Designing a minibinder against a Helotiales But2 domain protein

The target is the Ubiquitin 3 binding protein But2 C-terminal domain-containing protein from Helotiales, possibly just one domain of it.

Target sequence: MHPTTILLSALTLLTPTTATLFTLLASQPGNPLNGKPINAAGGSFYIGLPLPSTYCPPENKPNCPTGFATVFANTPDTLWVEVPGGQSTYILPTGEIRYAAAHSTFVPPGAYQGGWLNVTVFDLEPQPIKLAGWFPWPAPGQGGITACPTPSEGVYLINAKTPGFTRTDCVDLLGLKPAMQVEGEFGAWSYT

Starting binder: QTLEEKLLSQALEIAPREPERKKRTPPDAILRSEIIAEIDGRRYRFTAVLEGVDATIHIERLD

Predicted complex (target, then binder):
């Protein structure tokens, strides 16, 4: 006699009703850039901007997101935006990390997507130390995240050290540390 | 560079998402690796567990 055991595998992802939402901070202990927020502007990501560049259409009022932070959903591939179609991020072969314009799915040829790795490092004596955060592929080992000076003092452009990265005047970071957000509104209707 | 920076740099080398430059590991795979490395004259064991996009690396000083 064989009892037919119906094994209901209920372990596939129950559709969580919320994304994992976070902002990014520069992580380089001992460096003045450490702990500074990463903000979207002009298609790129920067340290040294107090707020991101955002837009909300008049017809969306009064329901516009505040636009006070650059918010990602699940991984740094995706900005947490209200605009239909969302806004994806990508990494140029030269290393610059960018985001698509509202209403666009264009990604330049040769750009990288989907290679982010969330790293947690534990030192078993005495307490866990989280020394890194998101680290983009394809820069394993000698690659990483770097903050490159701009003409605006105190403003740094975020790059990944891709094979095509050539700048030598940038400040290396250990990574981009996530600052988790409680469930909430979109970071913006769109980043501009 | 600081000891922490050297340890993190070594840790990032052992948690590659695409060994041998192949396609990205399937999201539900668990990958494990372990190395022993000498940093600043001391021996450390690095153990890495990769699950999806999350890499957990433990550093244990051996001496």

Every structure here, and every gain, loss or tie in binding, is a computed estimate rather than a measurement.

Round 1. The binder's R24, in its first helix, only grazes the target's G114. What is your best estimate: does R24N strengthen, weaken or preserve binding? Result: Preserves it, by this estimate. Asparagine makes no lasting contact, and although binder A11 now meets target V121, the starting design remains the current lead. The arginine probably contributes little.

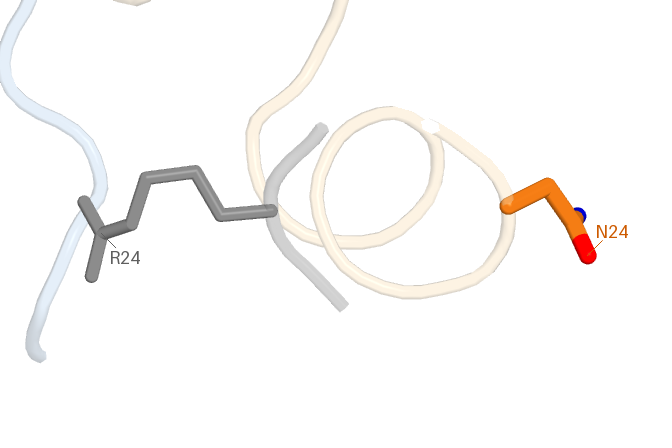
R24N, with the old binder laid onto the new pose and no target residue near enough to draw; close-ups show old side chains in gray, new ones in orange and target residues in blue. Only one of the repeated predictions is pictured each time, with dashes for its possible hydrogen bonds; some don't hold up in repeat predictions, and the text doesn't count them.

Round 2. Binder P16, in the same helix, has no lasting contact with the target. Does P16F do anything to binding at all? Result: Yes, it is predicted to strengthen it, and this becomes the current lead. The pose shifts, and F16 rests against target L117, V119 and F135. The aromatic ring likely covers a hydrophobic patch that proline leaves unused.

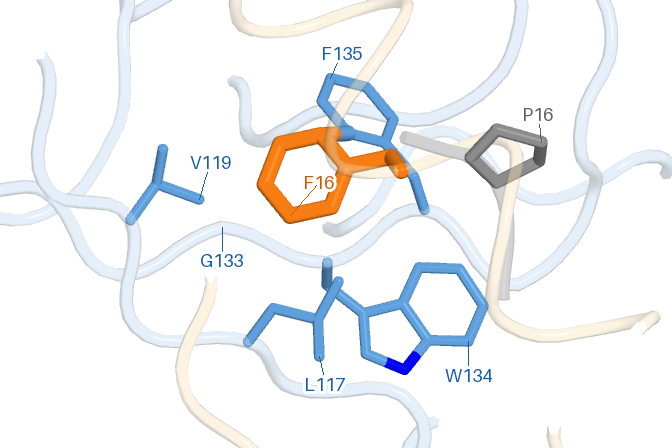
P16F with target L117, V119, W134 and F135.

Round 3. Binder K23, further along the helix, makes no stable contact with the target. Is binding worse or better with K23L? Result: Worse, as modelled, so lysine stays. Leucine finds no partner either, and the contacts do not explain the drop.

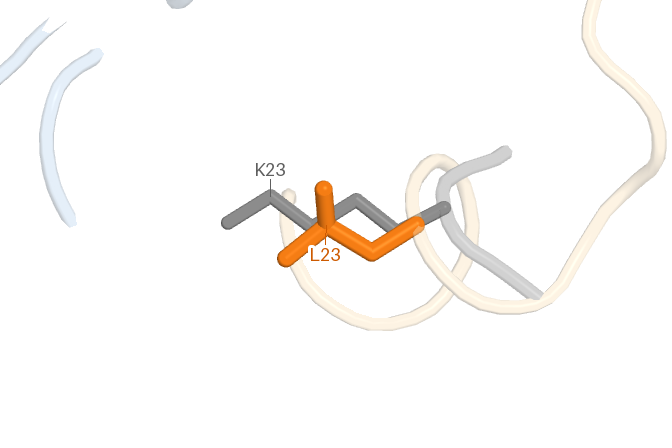
K23L, with no target residue near enough to draw.

Round 4. The binder's helix holds another proline, P19, also without a lasting target contact. Would you estimate that P19A strengthens, weakens or preserves binding? Result: Strengthens it greatly, by this estimate, and the current lead now carries P16F and P19A. A19 nestles against target L117 and W137. Binder F16 gains the target loop residues G141, Q142 and G143, while binder A55 loses target V119. Proline lacks the backbone NH that a helix uses for hydrogen bonding, so small, helix-friendly alanine may let this stretch settle closer to the target.

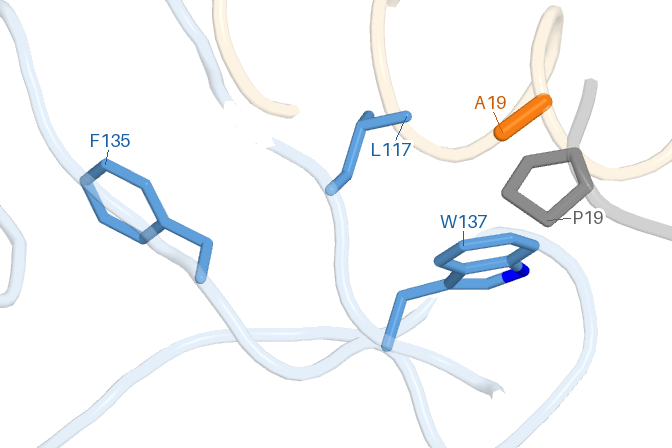
P19A with target L117, F135 and W137.

Round 5. Binder F16 now lies against target F135, W137 and the G141 to G143 loop. Does F16S change binding at all? Result: Yes, it is predicted to weaken it sharply, so F16 stays. Serine keeps only W137, and binder V53 and A55 lose target T75 and L117, respectively. A small polar side chain probably cannot fill the space the ring occupies.

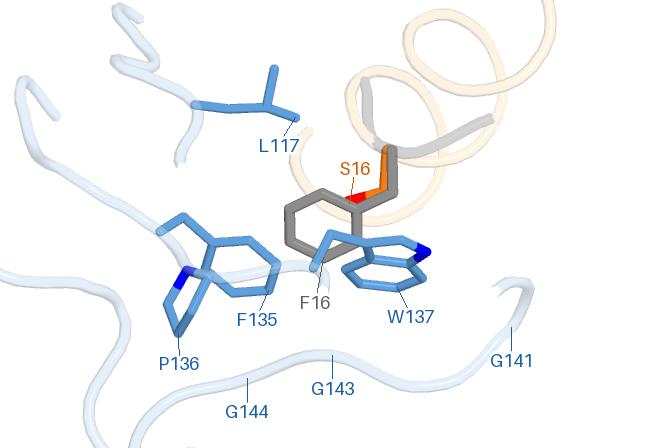
F16S with target F135, W137, G141 and G143.

Round 6. V53, in a binder loop, touches target T75 and W134 and forms a backbone hydrogen bond with target N118. Is binding worse or better with V53R? Result: Worse, in the prediction, and valine stays. Arginine keeps the backbone bond, adding a salt bridge to target D77 and a hydrogen bond to the backbone of target G114. However, it gives up T75 and W134, and binder F16 loses target Q142. The new polar links, which must compete with water, apparently fail to repay the lost packing.

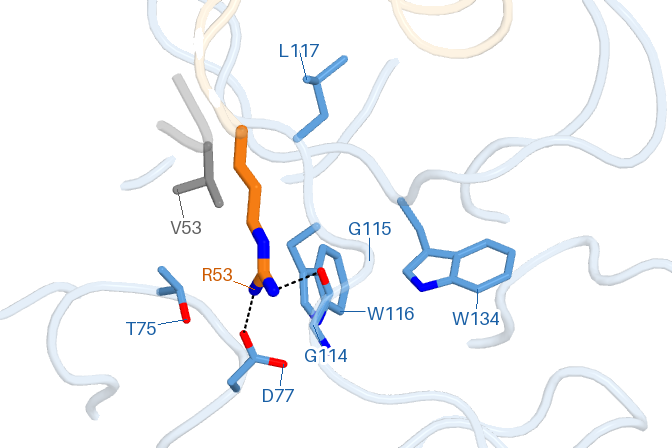
V53R with target T75, D77, G114 and W134.

Round 7. E20, on the binder's helix, leans on target P140. By your estimate, does E20N strengthen, weaken or preserve binding? Result: Preserves it, by this estimate, so the current lead keeps E20. Asparagine touches both P140 and W137 of the target. The negative charge seems dispensable, and the added contact brings no clear benefit.

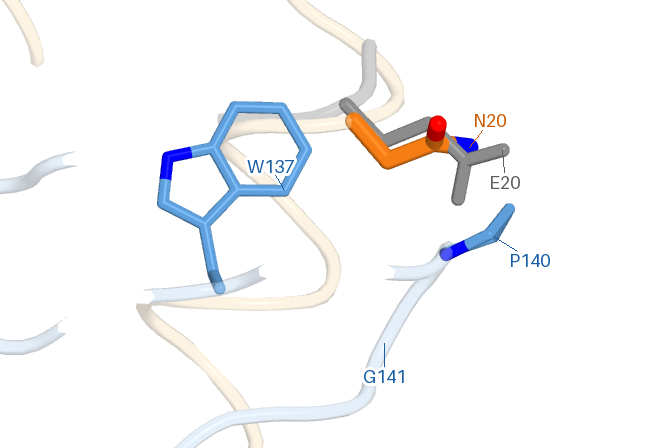
E20N with target W137, P140 and G141.

Round 8. H58, on the binder's third strand, sits against target F122 and L124. Does H58F have any effect on binding? Result: Not really, it is computed to be neutral, and H58 stays. Phenylalanine meets the same residues, suggesting that histidine's ring already covers them adequately.

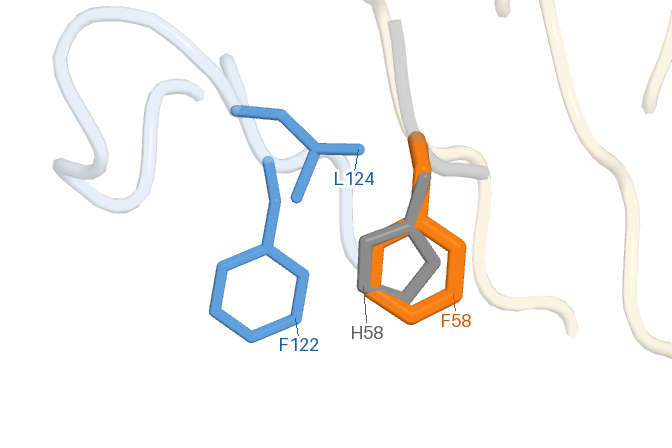
H58F with target F122 and L124.

Round 9. Binder T56, on that same strand, contacts target F122. Is binding worse or better with T56F? Result: Neither; predicted binding is about the same, and the swap is not kept. The ring touches target T120 instead, and binder A55 regains target V119. This looks like an even trade of contacts.

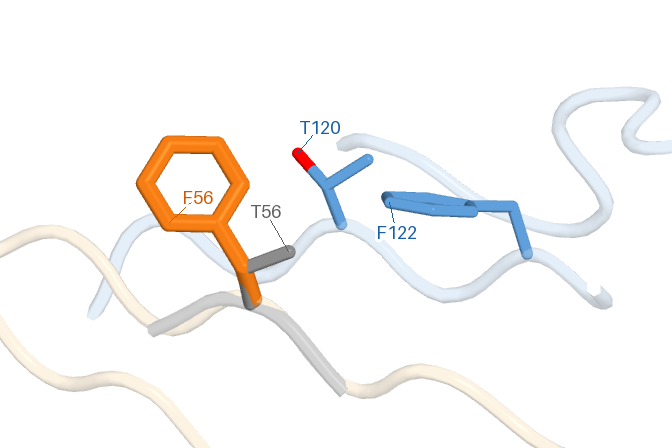
T56F with target T120 and F122.

Round 10. In the current lead, binder K23 now reaches target W137. What would you estimate for K23V: stronger, weaker or preserved binding? Result: Preserved, by this estimate, and K23 stays. Valine also touches W137, so that contact may need only some hydrocarbon, which lysine's long stem supplies. Neither nonpolar swap here has helped, though leucine was tried on an earlier lead.

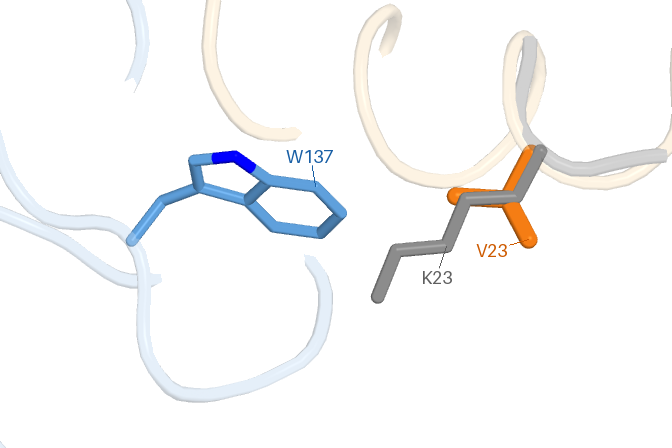
K23V with target W137.

Round 11. Back at binder F16, the ring spans target F135, W137 and G141 to G143. Does F16L do anything to binding? Result: Yes, the modelled binding is much weaker, so F16 is retained. Leucine merely brushes target L117, F135, W137 and G144, and binder V53 loses target T75. Taken with proline and serine, this suggests that the site wants a broad, flat ring and that hydrophobicity alone is not enough.

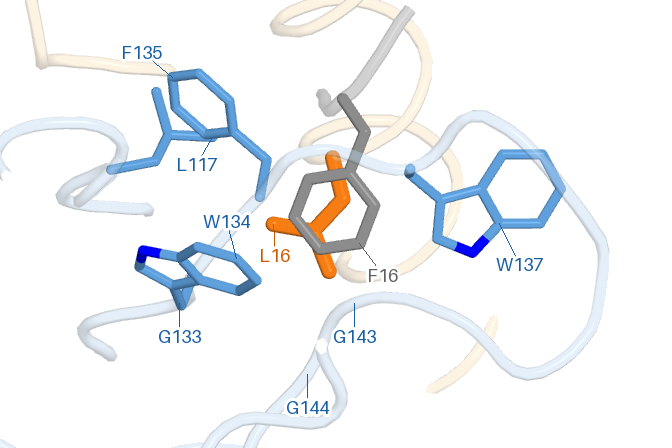
F16L with target L117, F135, W137 and G144.

Round 12. E60, on the binder's third strand, makes only glancing contact with target L124. Is binding worse or better with E60D? Result: Neither; it is essentially unchanged in the prediction, and E60 stays. The shorter aspartate skims L124 too, as might be expected at the rim of an interface.

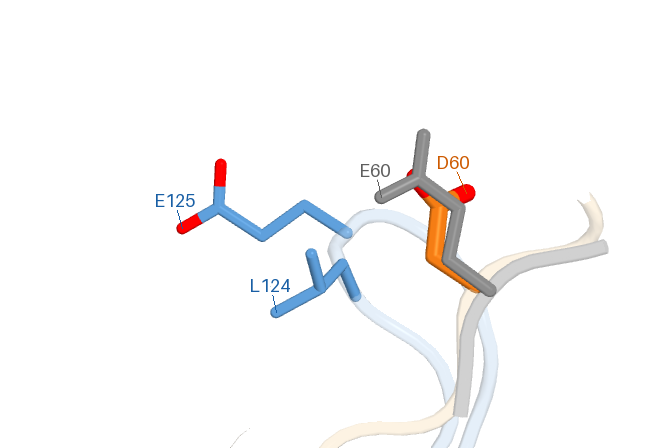
E60D with target L124 and E125.

Round 13. Binder E60 thus still just grazes target L124. Does E60S, at your best guess, strengthen, weaken or preserve binding? Result: Preserves it, by this estimate, leaving the current lead as it is. Serine has no lasting target contact, so neither length nor charge appears to matter much here.

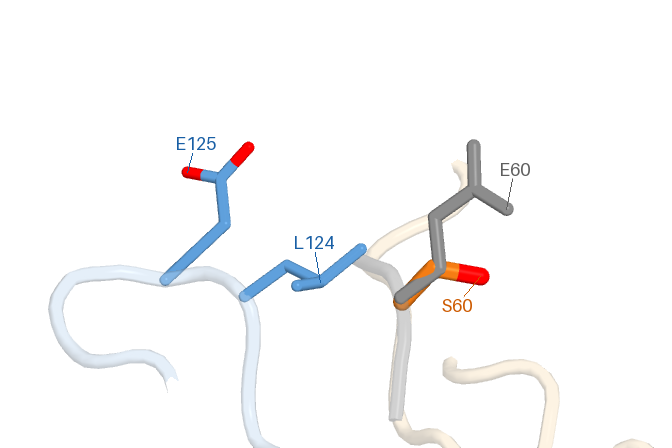
E60S with target L124 and E125.

Round 14. Binder H58 still rests on target F122 and L124. Does H58Y alter binding at all? Result: Not really, the prediction is neutral, and histidine remains. Tyrosine keeps the same partners, and its hydroxyl finds no hydrogen bond to the target. All three rings seem to serve about equally.

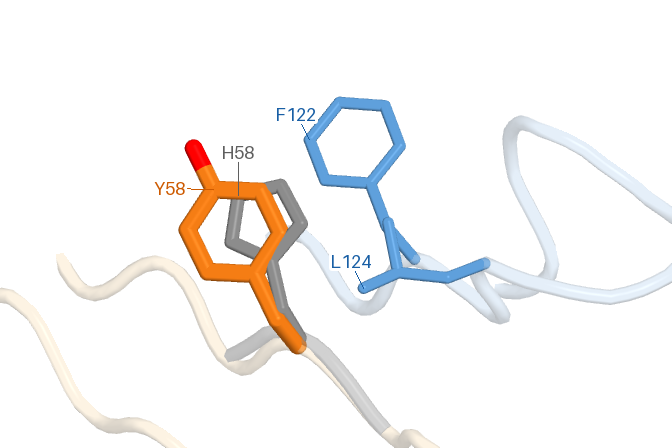
H58Y with target F122 and L124.

Round 15. Binder A19 fits against target L117 and W137. Is binding worse or better with A19F? Result: Far worse, as computed, so alanine stays. F19 touches target G115 and L117 but loses W137, while binder F16 loses target Q142 and G143. The bulky ring probably props the helix away from the target loop, undoing part of the fit that alanine allows.

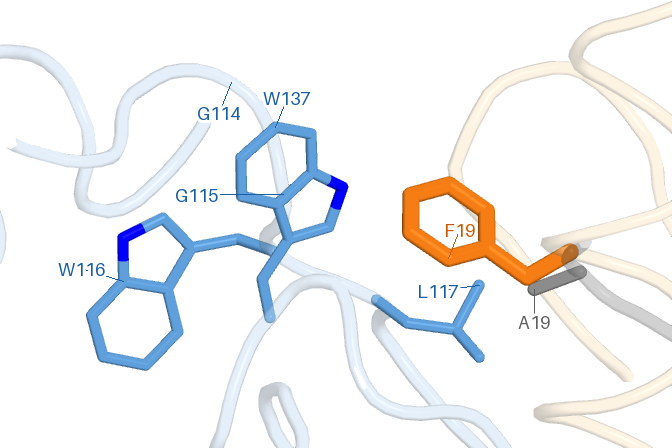
A19F with target G115, L117 and W137.

Round 16. L12, on the binder's helix, sits among target V119, L131 and F135. Do you estimate that L12Q strengthens, weakens or preserves binding? Result: Weakens it greatly, by this estimate, and L12 is kept. Glutamine holds on to F135 and hydrogen bonds to the backbone of target L174, but loses V119 and L131. Binder F16, V53 and A55 also lose target G141, T75 and L117, respectively. A polar amide likely suits this oily pocket poorly, even with a hydrogen bond.

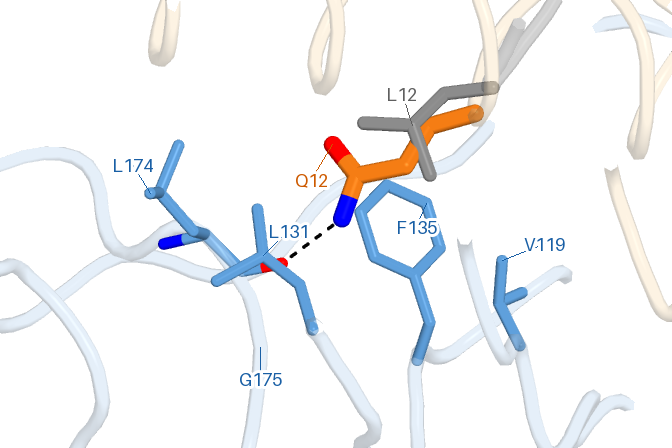
L12Q with target V119, L131, F135 and L174.

The best design overall is the one from round 4, carrying P16F and P19A. It is predicted to bind far better than the start, and its interface is modelled with confidence.

Final binder: QTLEEKLLSQALEIAFREAERKKRTPPDAILRSEIIAEIDGRRYRFTAVLEGVDATIHIERLD

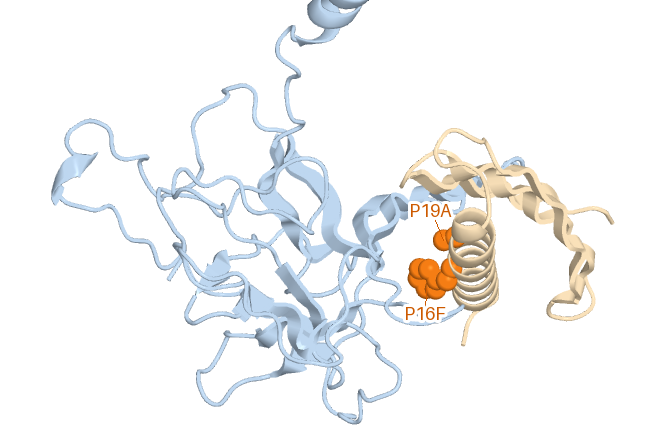
The final complex, with the target in pale blue, the binder in pale orange and the side chains that differ from the start as orange spheres.

So what does this target want? The predictions favor a binder helix with a closely fitted hydrophobic face: leucine at 12 against target V119, L131 and F135, phenylalanine at 16 against target F135, W137 and the G141 to G143 loop, and small alanine at 19 beside target L117 and W137. Binder L8, A11 and A15 extend that face over target V121 and V119, though they were never varied.

Alongside the helix, binder V53, A55, I57 and I59 pair through their backbones with the target stretch from N118 to L124. The predictions favor compact, nonpolar valine over arginine at binder position 53. Position 58 accepts any of the rings tried, and positions 20, 24, 56 and 60 tolerate their swaps without gain. By these estimates, a binder should avoid proline at 16 and 19, serine or leucine at 16, bulk at 19, and trading hydrophobic packing for polar bonds at 12 or 53. Nonpolar replacements for lysine at 23 offer no predicted advantage.